# Designing a minibinder against an SGNH hydrolase-type esterase

The target is a bacterial SGNH hydrolase-type esterase domain-containing protein.

Target sequence: MRPSGNHITGRSWTIAHLLLLVGLAACSTSTPPLPQLAPDAVVLAYGDSLTYGTGAGGDQSYPAVLERLVRRRVINGGVPGELSGDGAKRLAALLDEHRPQLLILCHGGNDLLRKRDADNIETNLRTMIGLARERNIPVVLVGVPRPGLLLSVPDFYRKIAREFGLPLEAEVLPQIEGDRALKSDSIHPNADGYRLLAQRIYALMRSAGAV

Starting binder sequence: VEEEVAGLDAMLAHGEISFEDFEEDVRALGQEGVLAEIRRIQEDPALSPAEKYRAVRRAFRRYARRRR

Predicted complex (target, then binder):
């Protein structure tokens, strides 16, 4: 009988450690996780005209489309024309009233259009995220582009998402705003634009494990 | 500037901005030349609210176009 168990054990350890490290590294690059939504979960879609659905019918807004995709109630908390400061004041009451299991935050677009201070927008977004975190409500963040030829999403959306570990959708609104076929006017999506927005948020929620 | 003007026009079309806030933003964009026409439209008792919104939109688009 050979006492060779030490040699086999030693080499198996090295291989196992390498596989574990690779697995951990791969997991660290995935979409930030969300808790799975209960079958009766309520989702709050919160923001301005992009949430309200200006430029399309009420059942064509992104919250209405998303409700059909996720098969959970999605409350449309959009207020046309709202600035992020007013949004920050309004949110707590809606969170307390509806007790959602997920907040979808799409705000700051009117501030950007109206040339409001970017530091104020960032502060207001942090306030809204803080209100959700105090209530243990996970947040999905949607990045809104500046108007103009570049349609760039301000860096503070990515910075916030990174700092709070939020799933971020920052590509779809630039795509919509850059395509006349997806718009009802210079700034508002049409029904097809809102469907694409809902589909991209849905894909992000799936990637995060919420559905 | 042109994109901001177009965005403000879209907000007016949908009633997403008050006339007061629109005037403030037009002034902040350096587009003061249209404000006298906008005030005249707002003060016209013969125009309905919807007609006022349409007239302000036309005036603003004409003014922004001339500044190109």
């Amino acid at each position: 009988m050979r006492p060779s168990g030490n040699h086999i054990t030693g080499r198996s350890w090295t291989i196992a450690h390498l596989l574990l490290l690779v697995g951990l590294a791969a997991c660290s690059t995935s979409t930030p996780p969300l808790p799975q939504l209960a079958p009766d979960a309520v989702v709050l879609a919160y923001g301005d005209s992009l949430t309200y659905g200006t430029g399309a019918g009420g059942d064509q807004s992104y919250p209405a489309v998303l409700e059909r995709l996720v098969r959970r109630r999605v409350i449309n908390g959009g207020v046309p024309g709202e600035l992020s400061g007013d949004g920050a004041k309004r949110l707590a009451a809606l969170l307390d009233e509806h007790r959602p299991q997920l907040l979808i935050l799409c705000h700051g677009g009117n501030d950007l259009l109206r040339k409001r201070d970017a530091d104020n927008i960032e502060t207001n977004l942090r306030t809204m995220i803080g209100l959700a975190r105090e209530r243990n409500i996970p947040v999905v963040l949607v990045g809104v582009p500046r108007p103009g030829l570049l349609l760039s999403v301000p860096d503070f959306y990515r910075k916030i998402a990174r700092e709070f570990g939020l799933p971020l959708e920052a590509e779809v609104l630039p795509q919509i705003e850059g395509d006349r076929a997806l718009k009802s006017d210079s700034i508002h999506p049409n029904a097809d634009g809102y469907r694409l927005l809902a589909q991209r948020i849905y894909a992000l929620m799936r990637s995060a494990g919420a559905v | 500037v042109e994109e901001e003007v177009a965005g403000l026009d879209a907000m007016l079309a949908h009633g997403e901005i008050s006339f007061e806030d629109f005037e403030e933003d037009v002034r902040a964009l350096g587009q003061e030349g249209v404000l006298a026409e906008i005030r005249r439209i707002q003060e016209d008792p013969a125009l309905s609210p919807a007609e006022k919104y349409r007239a302000v939109r036309r005036a603003f688009r004409r003014y922004a176009r001339r500044r190109r």

All structures and outcomes here are computed predictions, and none is a laboratory measurement.

## The side chains around target R114

Step 1 makes the binder substitutions M11->L and D25->F, and the design ranks lower than the start, which remains the running best. Originally, M11 in helix 1 lies against target L113 and R114, while D25 in helix 2 forms a salt bridge with that arginine. The variant has no reliable pose, so the cause is uncertain, but leucine has less reach than methionine and phenylalanine cannot pair with a charge as aspartate does.

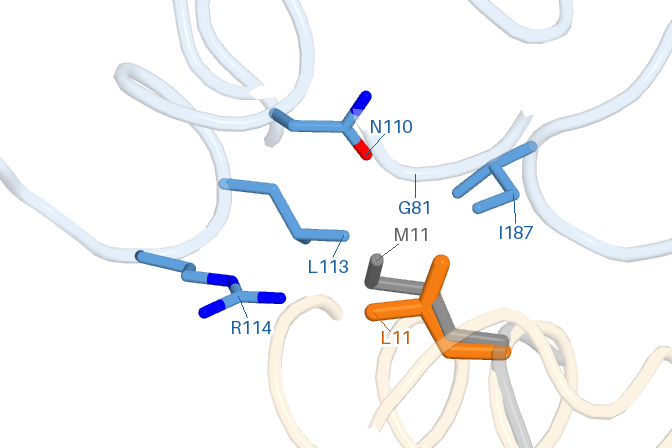
Binder M11->L, with the old side chain gray and the new one orange, beside target G81, N110, L113, R114 and I187 in blue. The close-ups each come from a single predicted structure, whose polar contacts are dashed; the discussion ignores those that don't recur across predictions.

## The rim and the helices behind it

Step 2, Q42->H with A50->K, is predicted to stabilize the complex. These positions, in binder helices 3 and 4, have no persistent contact with the target before or after. Elsewhere, binder G7 gains a backbone hydrogen bond to target S186, and binder L29 meets target K115, suggesting an indirect effect on how the binder sits. Both substitutions enter the running best.

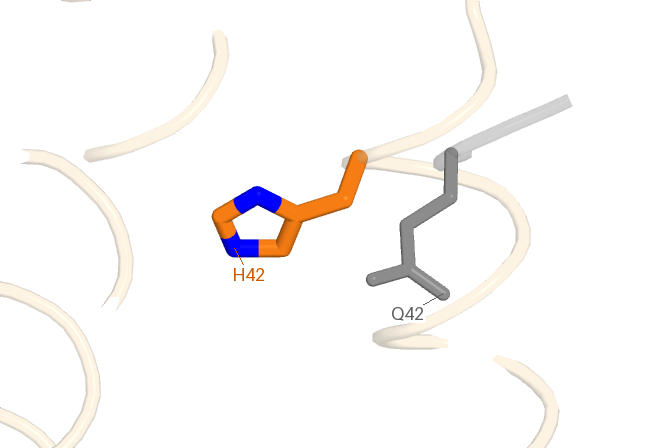
Binder Q42->H, with the old binder laid onto the new pose and no target residue close enough to draw.

In step 3, E3->Q and D21->Q leave the ranking about level and are not kept. Binder E3 only grazes target G148, whereas Q3 rests against it and hydrogen-bonds to the backbone of target L149. Binder Q21 still touches target R114 but, being neutral, gives up the salt bridge. The gain and the loss may cancel.

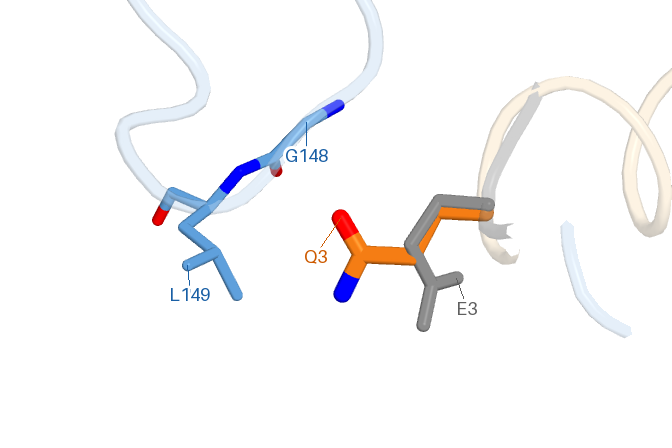
Binder E3->Q beside target G148 and L149.

Step 4 pairs A28->G with A64->E, and predicted affinity is essentially unchanged. Neither site, in binder helices 2 and 4, engages the target steadily with either side chain, which fits the result. The running best stays as it is.

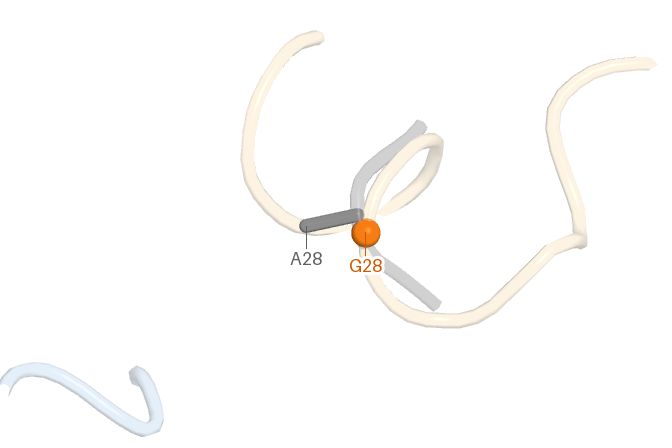
Binder A28->G, with no target residue close enough to draw.

## Helix 1 and the adjoining loop

With E4->W and A6->K, step 5 ranks far lower and is discarded. In the running best, E4 forms a salt bridge with target K115, and the backbone of A6 hydrogen-bonds to target S186. The variant cannot be placed with confidence. Tryptophan removes the negative charge, and a long lysine may crowd the close backbone approach.

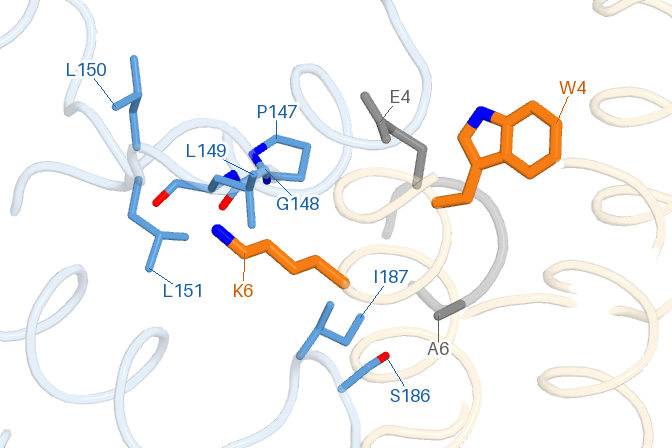
Binder E4->W and A6->K, overlaid on the earlier pose, near target P147 to L151, S186 and I187.

Step 6 introduces E3->K and E16->Y, a pair that is far inferior by the score and is dropped. Binder E3 only brushes target G148, but the loop residue E16 hydrogen-bonds to target T54 and H188 and sits against P80 and G81. No dependable pose emerges. Exchanging that well-connected carboxylate for a bulky ring seems the likelier cause, although the charge reversal at position 3 may contribute.

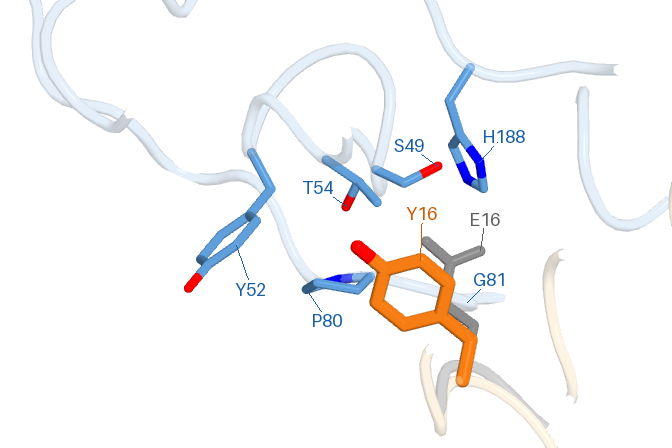
Binder E16->Y, overlaid on the earlier pose, near target T54, P80, G81 and H188.

## Helix 4

Step 7 combines V56->F with A64->E, and predicted affinity is higher. Neither helix 4 position holds a steady target contact before or after, but nearby binder Y53 now leans on target D185. The larger phenylalanine may adjust how the helix sits. A64->E also appeared in the neutral step 4, which points toward F56 without isolating it. Both substitutions join the running best.

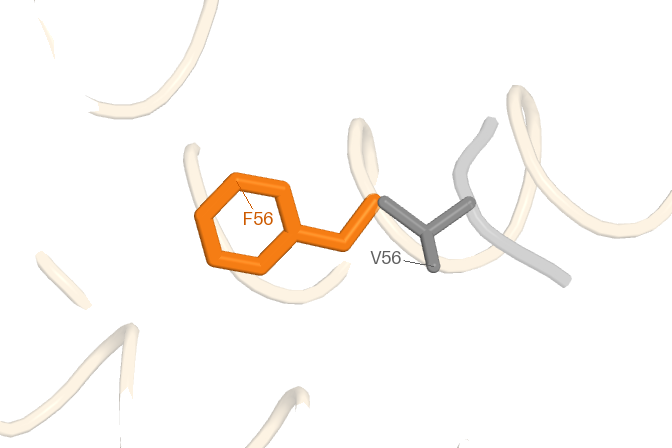
Binder V56->F, with no target residue near enough to show.

## The polar contacts of helix 1 and the loop

Step 8, E4->F with E16->D, is predicted to destabilize the complex greatly and is rejected. Its binding pose is unresolved. Phenylalanine cannot replace the salt bridge from binder E4 to target K115. Aspartate retains the charge of E16 but is one methylene shorter, so it may fail to reach target T54 and H188.

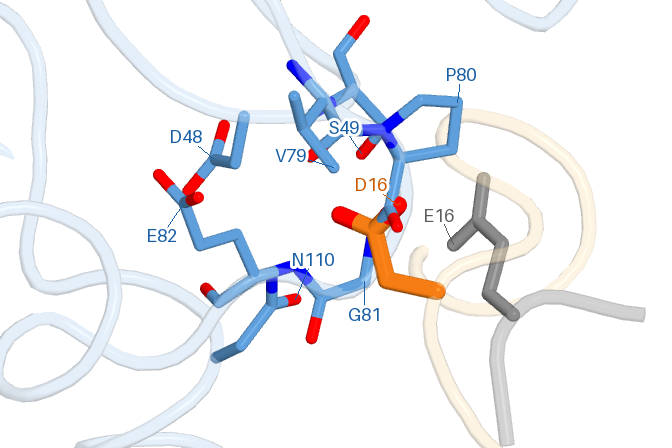
Binder E16->D, overlaid on the earlier pose, near target S49, P80, G81 and N110.

In step 9, E16->P and I17->R rank far below the running best and are set aside. Before the change, binder E16 bonds to target T54 and H188, and I17 lies against target R114. Afterward there is no trustworthy pose. Proline lacks the carboxylate and restricts the loop's backbone, while the new arginine could repel R114.

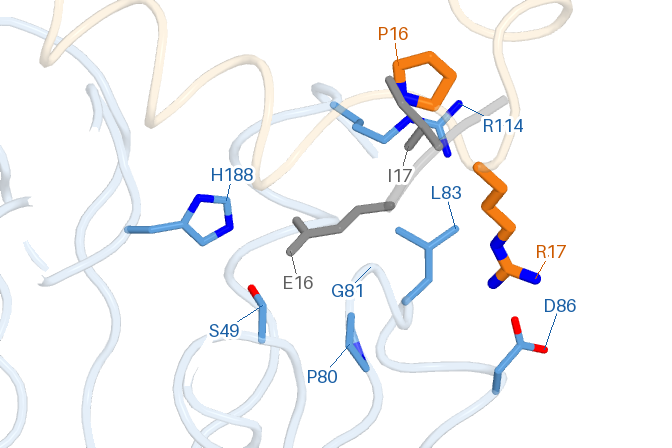
Binder E16->P and I17->R, overlaid on the earlier pose, near target P80, G81, R114 and H188.

Step 10 makes E4->W and H14->N, and predicted affinity is much lower, so neither is kept. Binder H14 normally touches target T54 and hydrogen-bonds to target D185, and the smaller asparagine may not span that gap. The acidic partner of target K115 is also removed again. With the variant's placement uncertain, either explanation remains possible.

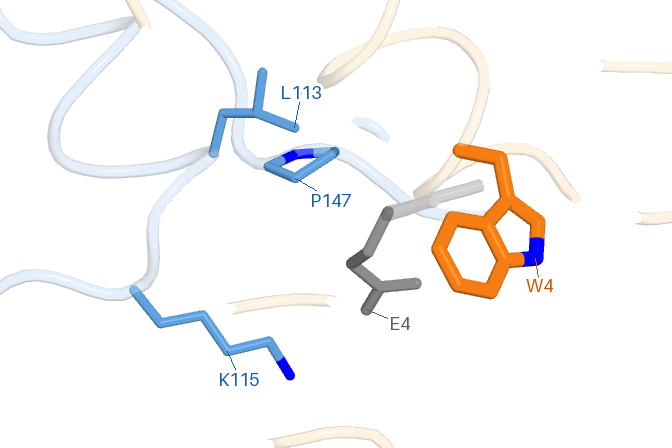
Binder E4->W, overlaid on the earlier pose, near target L113, K115 and P147.

The substitutions of step 11, E16->Q and I17->L, are far inferior by the score and go no further. Both are conservative, yet the binder has no convincing pose. An amide may be a poorer partner than a carboxylate for target T54 and H188, and leucine's different branching may fit less well against target R114.

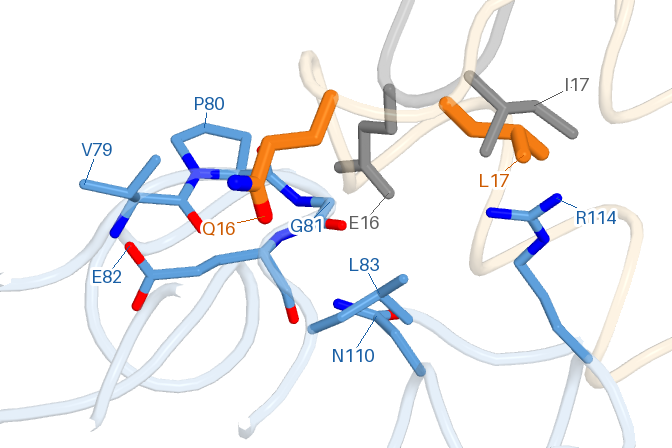
Binder E16->Q and I17->L, overlaid on the earlier pose, near target P80, G81, N110 and R114.

## From target R114 to the D185–H188 loop

Step 12 brings G7->R and D25->M, ranks far lower and is not carried forward. Binder R7 keeps the backbone hydrogen bond to target S186 and adds packing against P147 and I187, while M25 touches target R114 without a salt bridge. Meanwhile, binder E3, E4 and M11 lose their packing against target G148, K115 and N110, respectively. The new contacts apparently do not make up for a lost charge pair and a disturbed helix 1.

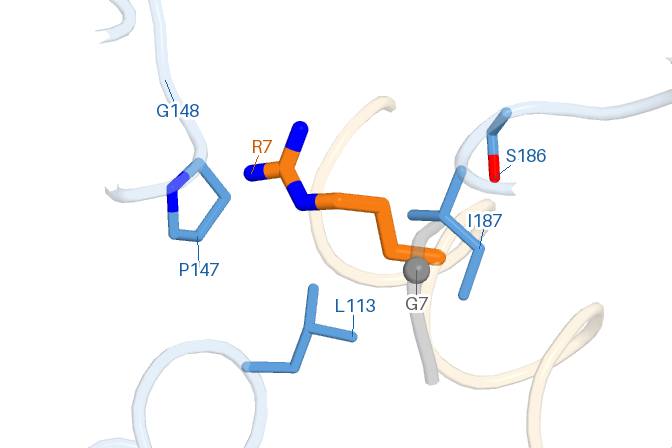
Binder G7->R among target L113, P147, G148, S186 and I187.

For step 13, E16->R and D25->E, predicted affinity is much lower, and the running best stands. No pose is well supported. Arginine puts a longer, positive side chain where binder E16 bonded to target T54 and H188. Binder E25 could in principle still pair with target R114, so position 16 is the stronger suspect.

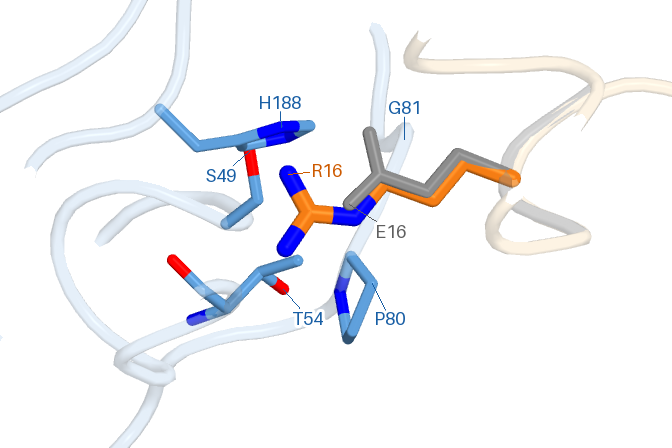
Binder E16->R, overlaid on the earlier pose, near target S49, T54, P80, G81 and H188.

Step 14, H14->F with Y53->W, is predicted to destabilize the complex and is not adopted. Binder F14 still touches target T54 but cannot hydrogen-bond to target D185. Binder W53 lies against target D185 and S186 but lacks the tyrosine's hydrogen bonds to the S186 backbone and side chain, and binder G7 also loses its bond to S186. Aromatic packing alone seems a poor replacement along this polar loop.

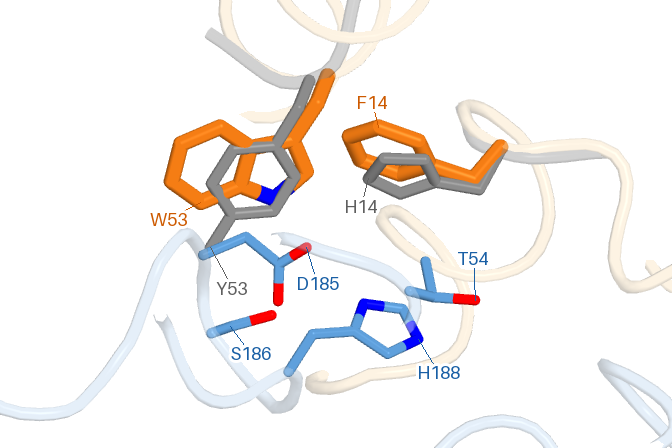
Binder H14->F and Y53->W beside target T54, D185, S186 and H188.

In step 15, E16->Q and D25->G are far inferior by the score and are rejected. The variant finds no clear placement. It neutralizes both the acid facing target T54 and H188 and an acid paired with target R114, and glycine may also loosen binder helix 2.

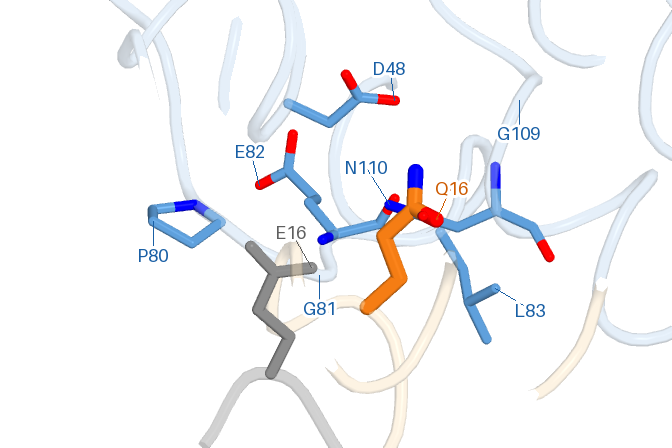
Binder E16->Q, overlaid on the earlier pose, near target P80, G81, E82 and N110.

Step 16 makes I17->Y and D25->A and ranks far lower, leaving the running best unchanged. Binder Y17 touches target R114 as isoleucine did, but A25 loses the salt bridge and makes no lasting contact. The pose shifts, separating binder E3 from target G148 and binder E4 from target K115. The fit around R114 may therefore help to position helix 1.

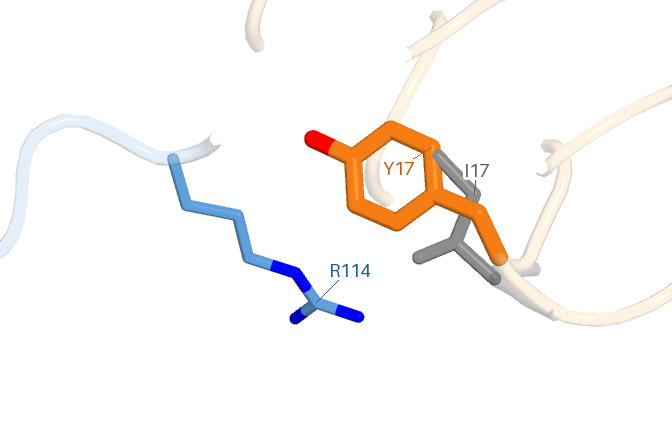
Binder I17->Y beside target R114.

## The whole interface

The overall best is the design from step 7, carrying Q42->H, A50->K, V56->F and A64->E. It ranks far higher than the start, and its interface is predicted with confidence.

Final binder sequence: VEEEVAGLDAMLAHGEISFEDFEEDVRALGQEGVLAEIRRIHEDPALSPKEKYRAFRRAFRRYERRRR

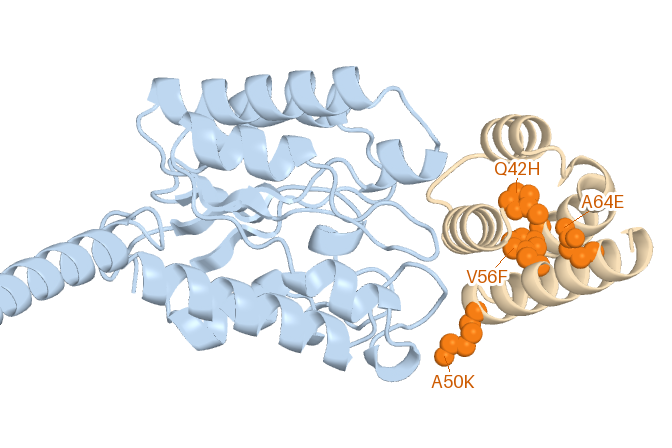
The final complex, with the target pale blue, the binder pale orange and the side chains that differ from the start as orange spheres.

The predictions favor a binder that offers acids to the target's basic patch: E4 for K115, and D25 for R114. Binder D21 also pairs with R114, though its charge appears more dispensable. Hydrophobic M11 and I17 rest against the same arginine. In the binder's loop, the predictions favor glutamate at position 16 for target T54 and H188, since every variant that replaces it ranks far lower. Along target D185 to I187, they favor small binder residues at positions 6, 7 and 10, together with the hydrogen-bonding rings of H14 and Y53.

Because the substitutions come in pairs, these individual roles are inferences. The pattern argues against removing the acids at binder positions 4, 16 and 25, or trading hydrogen bonds for bulk. The predicted gains come from changes in helices 3 and 4 that leave the contacting side chains in place.